# Editing a minibinder against a Picosynechococcus NACHT-associated protein

How does a small protein grip a helical surface where aromatic rings lie among charged side chains? It must cover the rings while giving the charges partners or leaving them in water. The target here is the NACHT C-terminal Cysteine and Histidine-containing domain-containing protein of Picosynechococcus sp. PCC 7003, possibly just one domain of it. All structures and binding effects below are computed, not measured.

Target sequence: MQTDTISQTLPARRRTAKRISERSLQPKSSREQALASQSLLKKLNKETNLDQRTRLVARLSAYVPDHPEIIPNLLTALRQARRKSTLKLAVDTLGQLIDLEQLPLVLPQVKHIYQTVTPNSPNRRYCYKLLWDWSKTLPYEAFQQAWSSC

Starting binder: SKKQEKQAKKIVKDALELLEDQIKSSGKGTKFMLKILYNDLKKVKSLKDFKDSRQVFEFIPDEPVDKGYMSKKNSKKFRKIYKEFIDLINQ

The binder has 91 residues, and every residue numbered above 100 belongs to the target. Each round edits the current lead, initially the starting binder, and is compared with it.

## Round 1: Q55→E

Problem: What does a negative charge from Q55→E do in helix 3?

Solution: Predicted binding is about unchanged. Q55 packs on R125, whereas E55 forms a salt bridge with R124 and hydrogen-bonds to the N120 backbone. These gains may only offset the cost of stripping water from the charge. The edit is dropped.

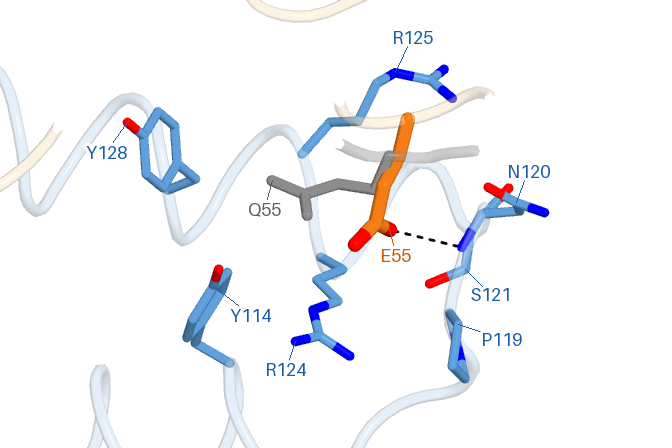
Q55→E near target N120, R124 and R125, with the old side chain gray, the new one orange and target residues blue. Each close-up shows one of several predicted models, with close polar atoms joined by dashes; some don't hold up in repeat predictions, and the text doesn't count them.

## Round 2: I36→Y

Problem: How does helix 2 respond to the ring added by I36→Y?

Solution: It is predicted to weaken binding greatly. I36 nestles against Y114, Y128 and W147. Tyrosine gains a hydrogen bond to Q115 but loses Y128, suggesting that it fits this aromatic cluster poorly. I36 stays.

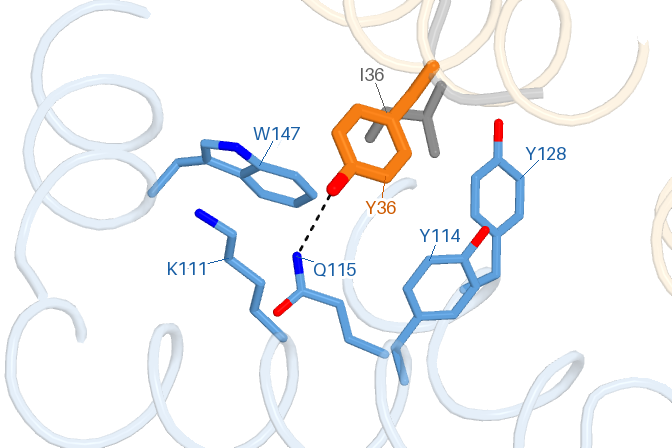
I36→Y with target Y114, Q115, Y128 and W147.

## Round 3: Y69→D

Problem: What follows when Y69→D trades a loop's ring for an acid?

Solution: The edit is predicted to strengthen binding. Y69 lies against W132 and K136 and hydrogen-bonds to D133. D69 still touches W132, hydrogen-bonds to it and forms a salt bridge with K136, so charge pairing probably suits this spot better than bulk. This becomes the current lead.

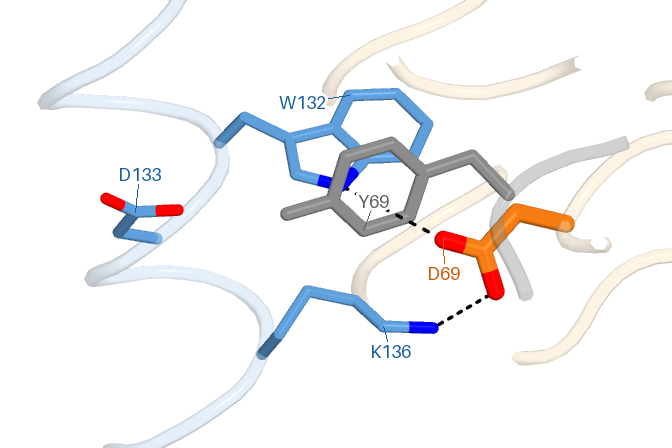
Y69→D with target W132, D133 and K136.

## Round 4: K51→L + D69→E

Problem: How does K51→L in helix 3 fare with the longer acid of D69→E?

Solution: Little change in binding is expected. Residue 51 only grazes N120 either way. E69 loses the hydrogen bond to W132 but retains the K136 salt bridge, hinting that charge matters more than length. Neither edit is kept.

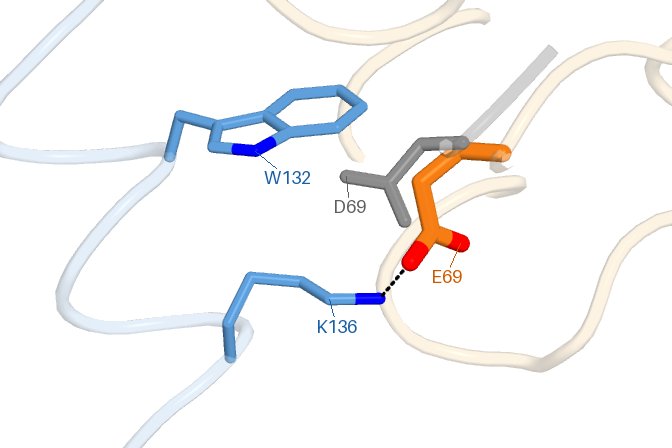
D69→E with target W132 and K136.

## Round 5: F32→N + M33→I

Problem: What comes of F32→N + M33→I, neighbors in helix 2?

Solution: The pair is expected to hurt badly. In the current lead, F32 covers Y140, F143 and W147, while M33 meets Y128, L131 and W132. The variant cannot be placed reliably, so its contacts are unknown. Lost hydrophobic packing is a plausible cause, but either edit could be responsible. Both are discarded.

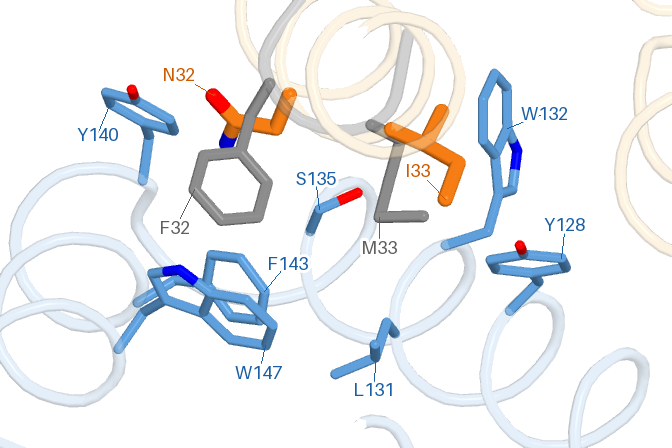
F32→N + M33→I laid onto the earlier design's pose, with target Y128, W132, F143 and W147.

## Round 6: G29→S + V56→I

Problem: G29→S + V56→I enlarges a residue each in helices 2 and 3; with what result?

Solution: Predicted binding holds about level. G29 skims S135 and Y140, while S29 packs on S135 and K136 and hydrogen-bonds to the S135 backbone. I56, however, loses valine's contact with Y128. Gain and loss may cancel, and the current lead stands.

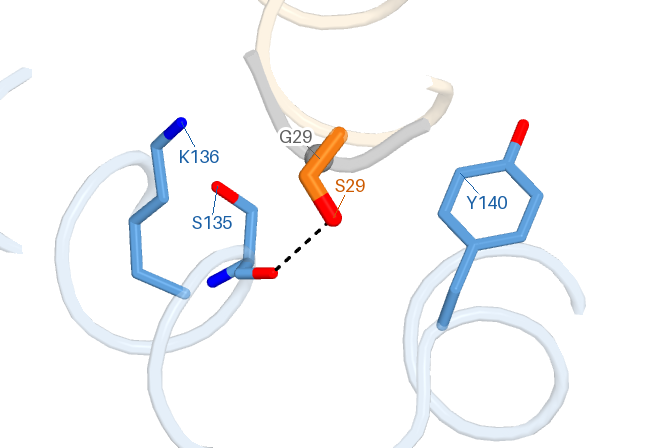
G29→S with target S135, K136 and Y140.

## Round 7: L34→S + E63→Q

Problem: How do the neutral, polar replacements L34→S + E63→Q fare?

Solution: They are predicted to weaken binding sharply. Q63 gives up the salt bridge with K129 and rests on W132 instead, while S34 loses leucine's faint touch on W132. The missing charge pair may matter, as may serine's poorer support of helix 2. Neither is adopted.

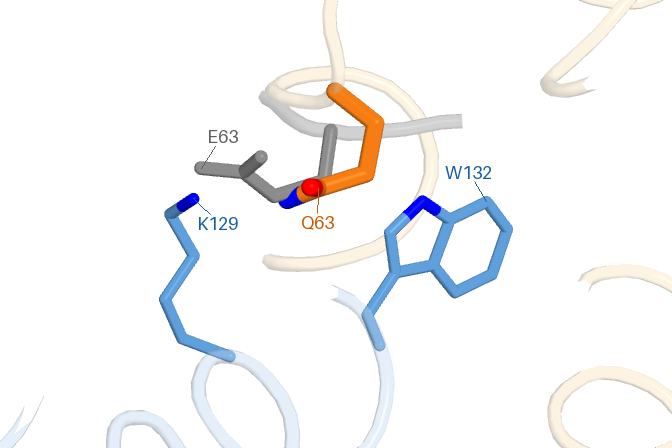
E63→Q with target K129 and W132.

## Round 8: L37→A

Problem: What is the effect of trimming a helix 2 side chain with L37→A?

Solution: It is expected to hurt. Leucine packs on Y128, which alanine scarcely reaches, and the D40 salt bridge with R124 also disappears. Leucine's length probably helps seat the helix against the ring, so L37 stays.

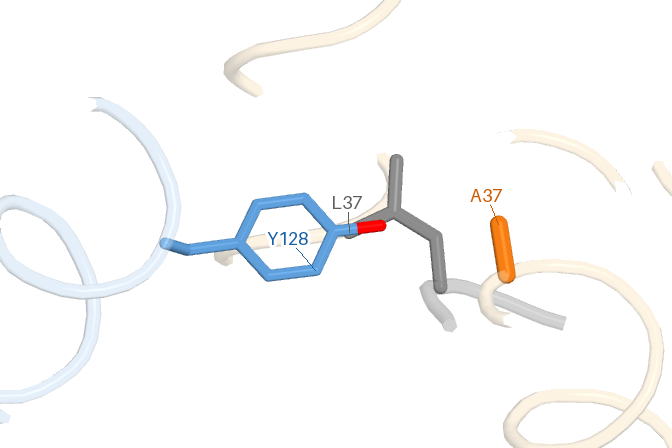
L37→A with target Y128.

## Round 9: D62→Q + D69→W

Problem: What happens when D62→Q + D69→W replaces acids in helix 3 and the loop?

Solution: The combination is predicted to weaken binding. The D62 salt bridge with R125 becomes a hydrogen bond, and W69 lies against W132 and K136 with no charge to offer the lysine. Either lost ion pair could account for the result. Both acids remain.

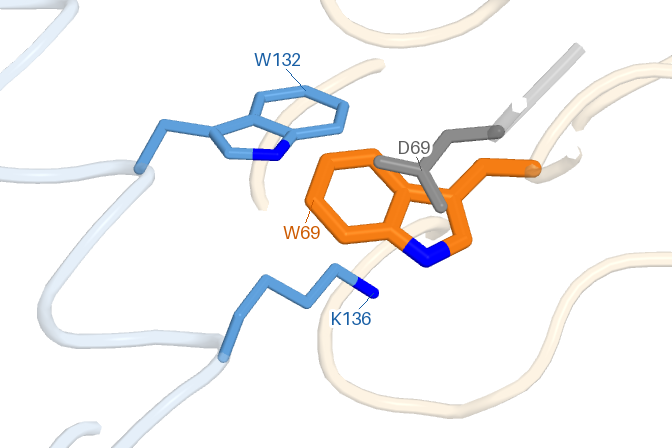
D69→W with target W132 and K136.

## Round 10: L37→V + P64→A

Problem: How do the smaller side chains of L37→V + P64→A perform in helices 2 and 3?

Solution: They are expected to hurt severely. V37 still meets Y128 and A64 still meets W132, so these contacts do not explain the drop. Elsewhere, T30 lets go of W132 and K136, and E63 loses its K129 salt bridge, perhaps reflecting shifted helices. The pair is dropped.

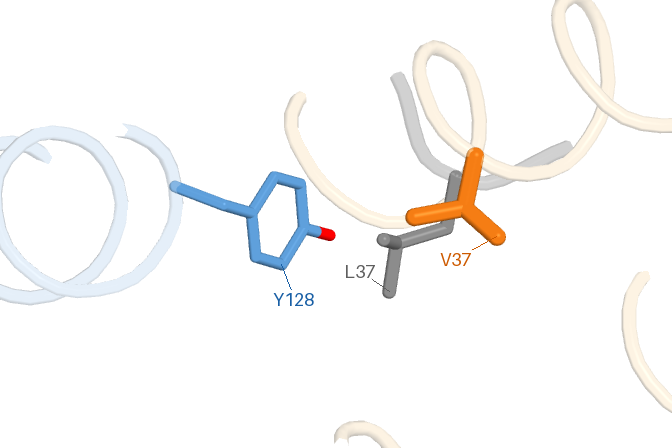
L37→V with target Y128.

## Round 11: G29→P + D40→E

Problem: What does G29→P + D40→E do at opposite ends of helix 2?

Solution: Together they are predicted to strengthen binding. P29 packs on S135 and Y140, which glycine only brushes, and may stiffen the start of the helix. E40 keeps the Y114 and R124 interactions but loses aspartate's hydrogen bond to Y128. Neither edit is tested alone, and both enter the current lead.

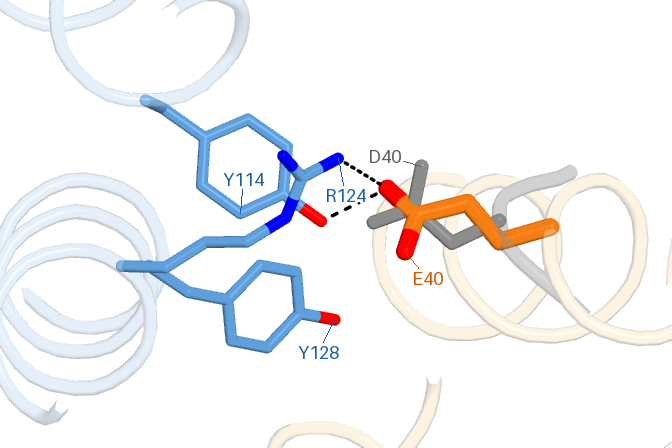
D40→E with target Y114, R124 and Y128.

## Round 12: F32→H + D52→N

Problem: What results from F32→H in helix 2 with D52→N in helix 3?

Solution: The pair is predicted to weaken binding drastically. Beforehand, F32 spans Y140, F143, Q144 and W147, and D52 touches P119. No trustworthy arrangement emerges for the variant. As in round 5, a more polar residue 32 may suit the aromatic patch poorly, though another edit again shares the suspicion. Neither is kept.

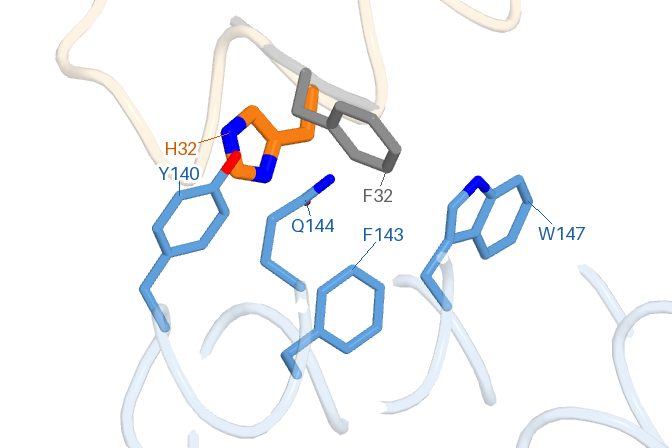
F32→H laid onto the earlier design's pose, with target Y140, F143, Q144 and W147.

## Round 13: M33→I + D69→L

Problem: How do the branched hydrophobic residues of M33→I + D69→L fare?

Solution: They are expected to hurt substantially. I33 keeps Y128, L131 and W132 but misses S135 and F143, which the longer, flexible methionine reaches. L69 touches W132 but cannot pair with K136. Both losses could contribute, and the current lead is unchanged.

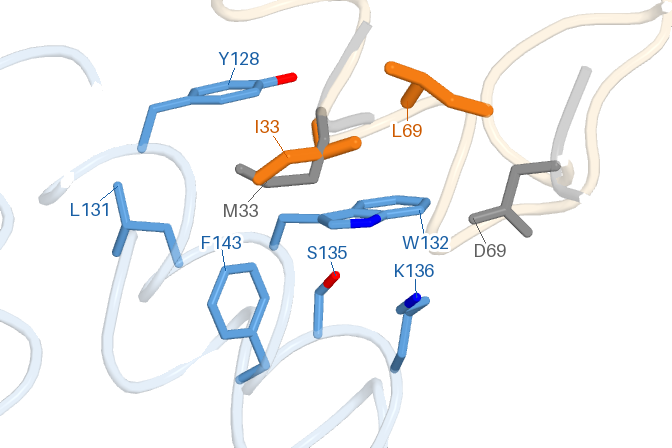
M33→I + D69→L with target Y128, W132, S135, K136 and F143.

## Round 14: P64→I + D69→R

Problem: What follows from P64→I combined with the charge reversal D69→R?

Solution: This is predicted to weaken binding. Both positions still contact W132, but the K136 salt bridge is gone and arginine may repel that lysine. Helix 3 also loses contacts with P119, N120 and R125, so the cause remains uncertain. Both edits are set aside.

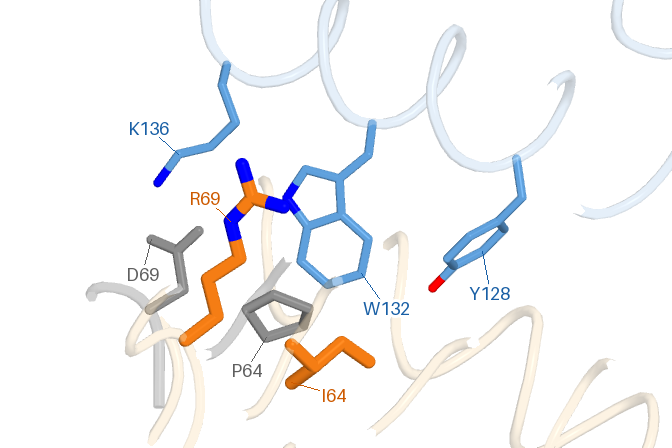
P64→I + D69→R with target Y128, W132 and K136.

## Round 15: D52→E + Q55→L

Problem: How does helix 3 take D52→E + Q55→L?

Solution: Binding is expected to stay much the same. E52 loosens aspartate's contact with P119. Q55 hydrogen-bonds to Y114 and touches R124 and R125, whereas L55 packs on Y114, R125 and Y128. Hydrophobic contact may compensate for the lost polar one. Neither edit carries forward.

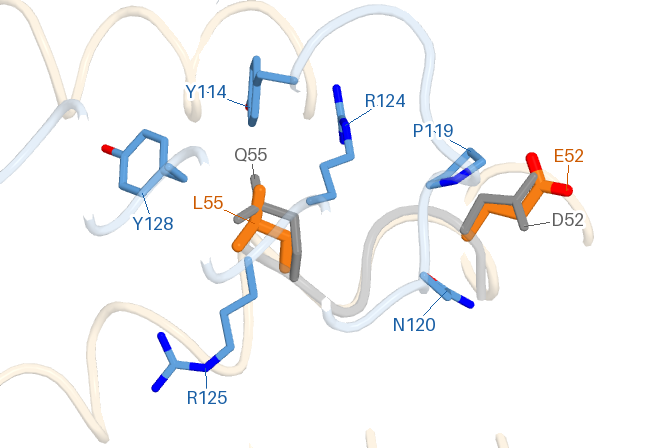
D52→E + Q55→L with target Y114, P119, R125 and Y128.

## Round 16: P64→F

Problem: What does an aromatic ring from P64→F do in helix 3?

Solution: It makes little predicted difference. Phenylalanine packs on W132 as proline does, while D69 loses its contact there, so the larger ring may simply redistribute the packing. The current lead keeps P64.

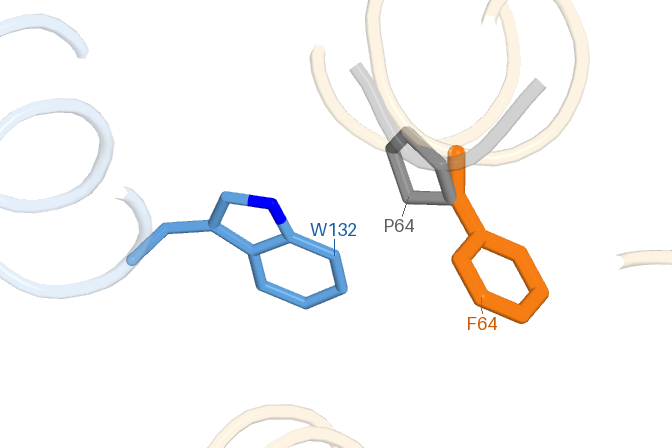
P64→F with target W132.

## Round 17: E40→D + P64→F

Problem: What happens when P64→F is joined by the shorter acid of E40→D?

Solution: The pair is expected to help. D40 regains the Y128 hydrogen bond while holding Y114 and R124, and F64 takes proline's place on W132. Since P64→F alone changes little, aspartate probably makes the difference, at least alongside F64. Both edits are kept.

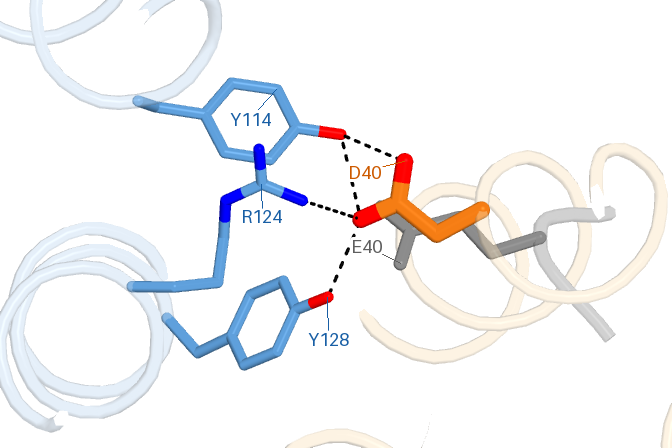
E40→D with target Y114, R124 and Y128.

## The resulting design

The round 17 design is the best overall, with a confidently modelled interface and much stronger predicted binding than the start. It carries G29→P + P64→F + Y69→D, with residue 40 back to aspartate.

Final binder: SKKQEKQAKKIVKDALELLEDQIKSSGKPTKFMLKILYNDLKKVKSLKDFKDSRQVFEFIPDEFVDKGDMSKKNSKKFRKIYKEFIDLINQ

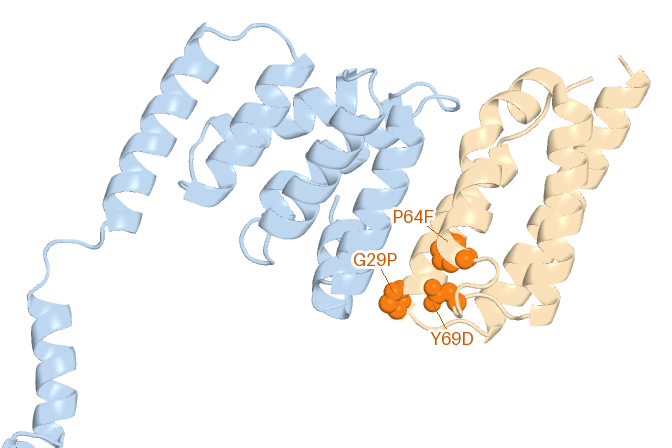
The final complex, with the target pale blue, the binder pale orange and side chains that differ from the start as orange spheres.

## What this target wants

The predictions favor a hydrophobic face on helix 2: F32 against Y140, F143 and W147, flexible M33 against Y128, L131 and W132, compact I36 among Y114, Y128 and W147, and L37 on Y128. P29 adds contact with S135. From helix 3, F59 and F64 help cover W132, though proline serves about as well at 64 when tested beside E40.

Around this core, they favor acids facing the target's basic residues: D40 with R124, D62 with R125 and E63 with K129. An acid is also preferred at 69 near K136, although the final model shows D69 only packing on W132. Position 55 appears tolerant.

The clearest things to avoid are tyrosine at 36 and alanine at 37. Polar residues at 32, isoleucine at 33, valine at 37 and loss of the acids at 62, 63 or 69 are also disfavored, though that evidence comes from paired edits.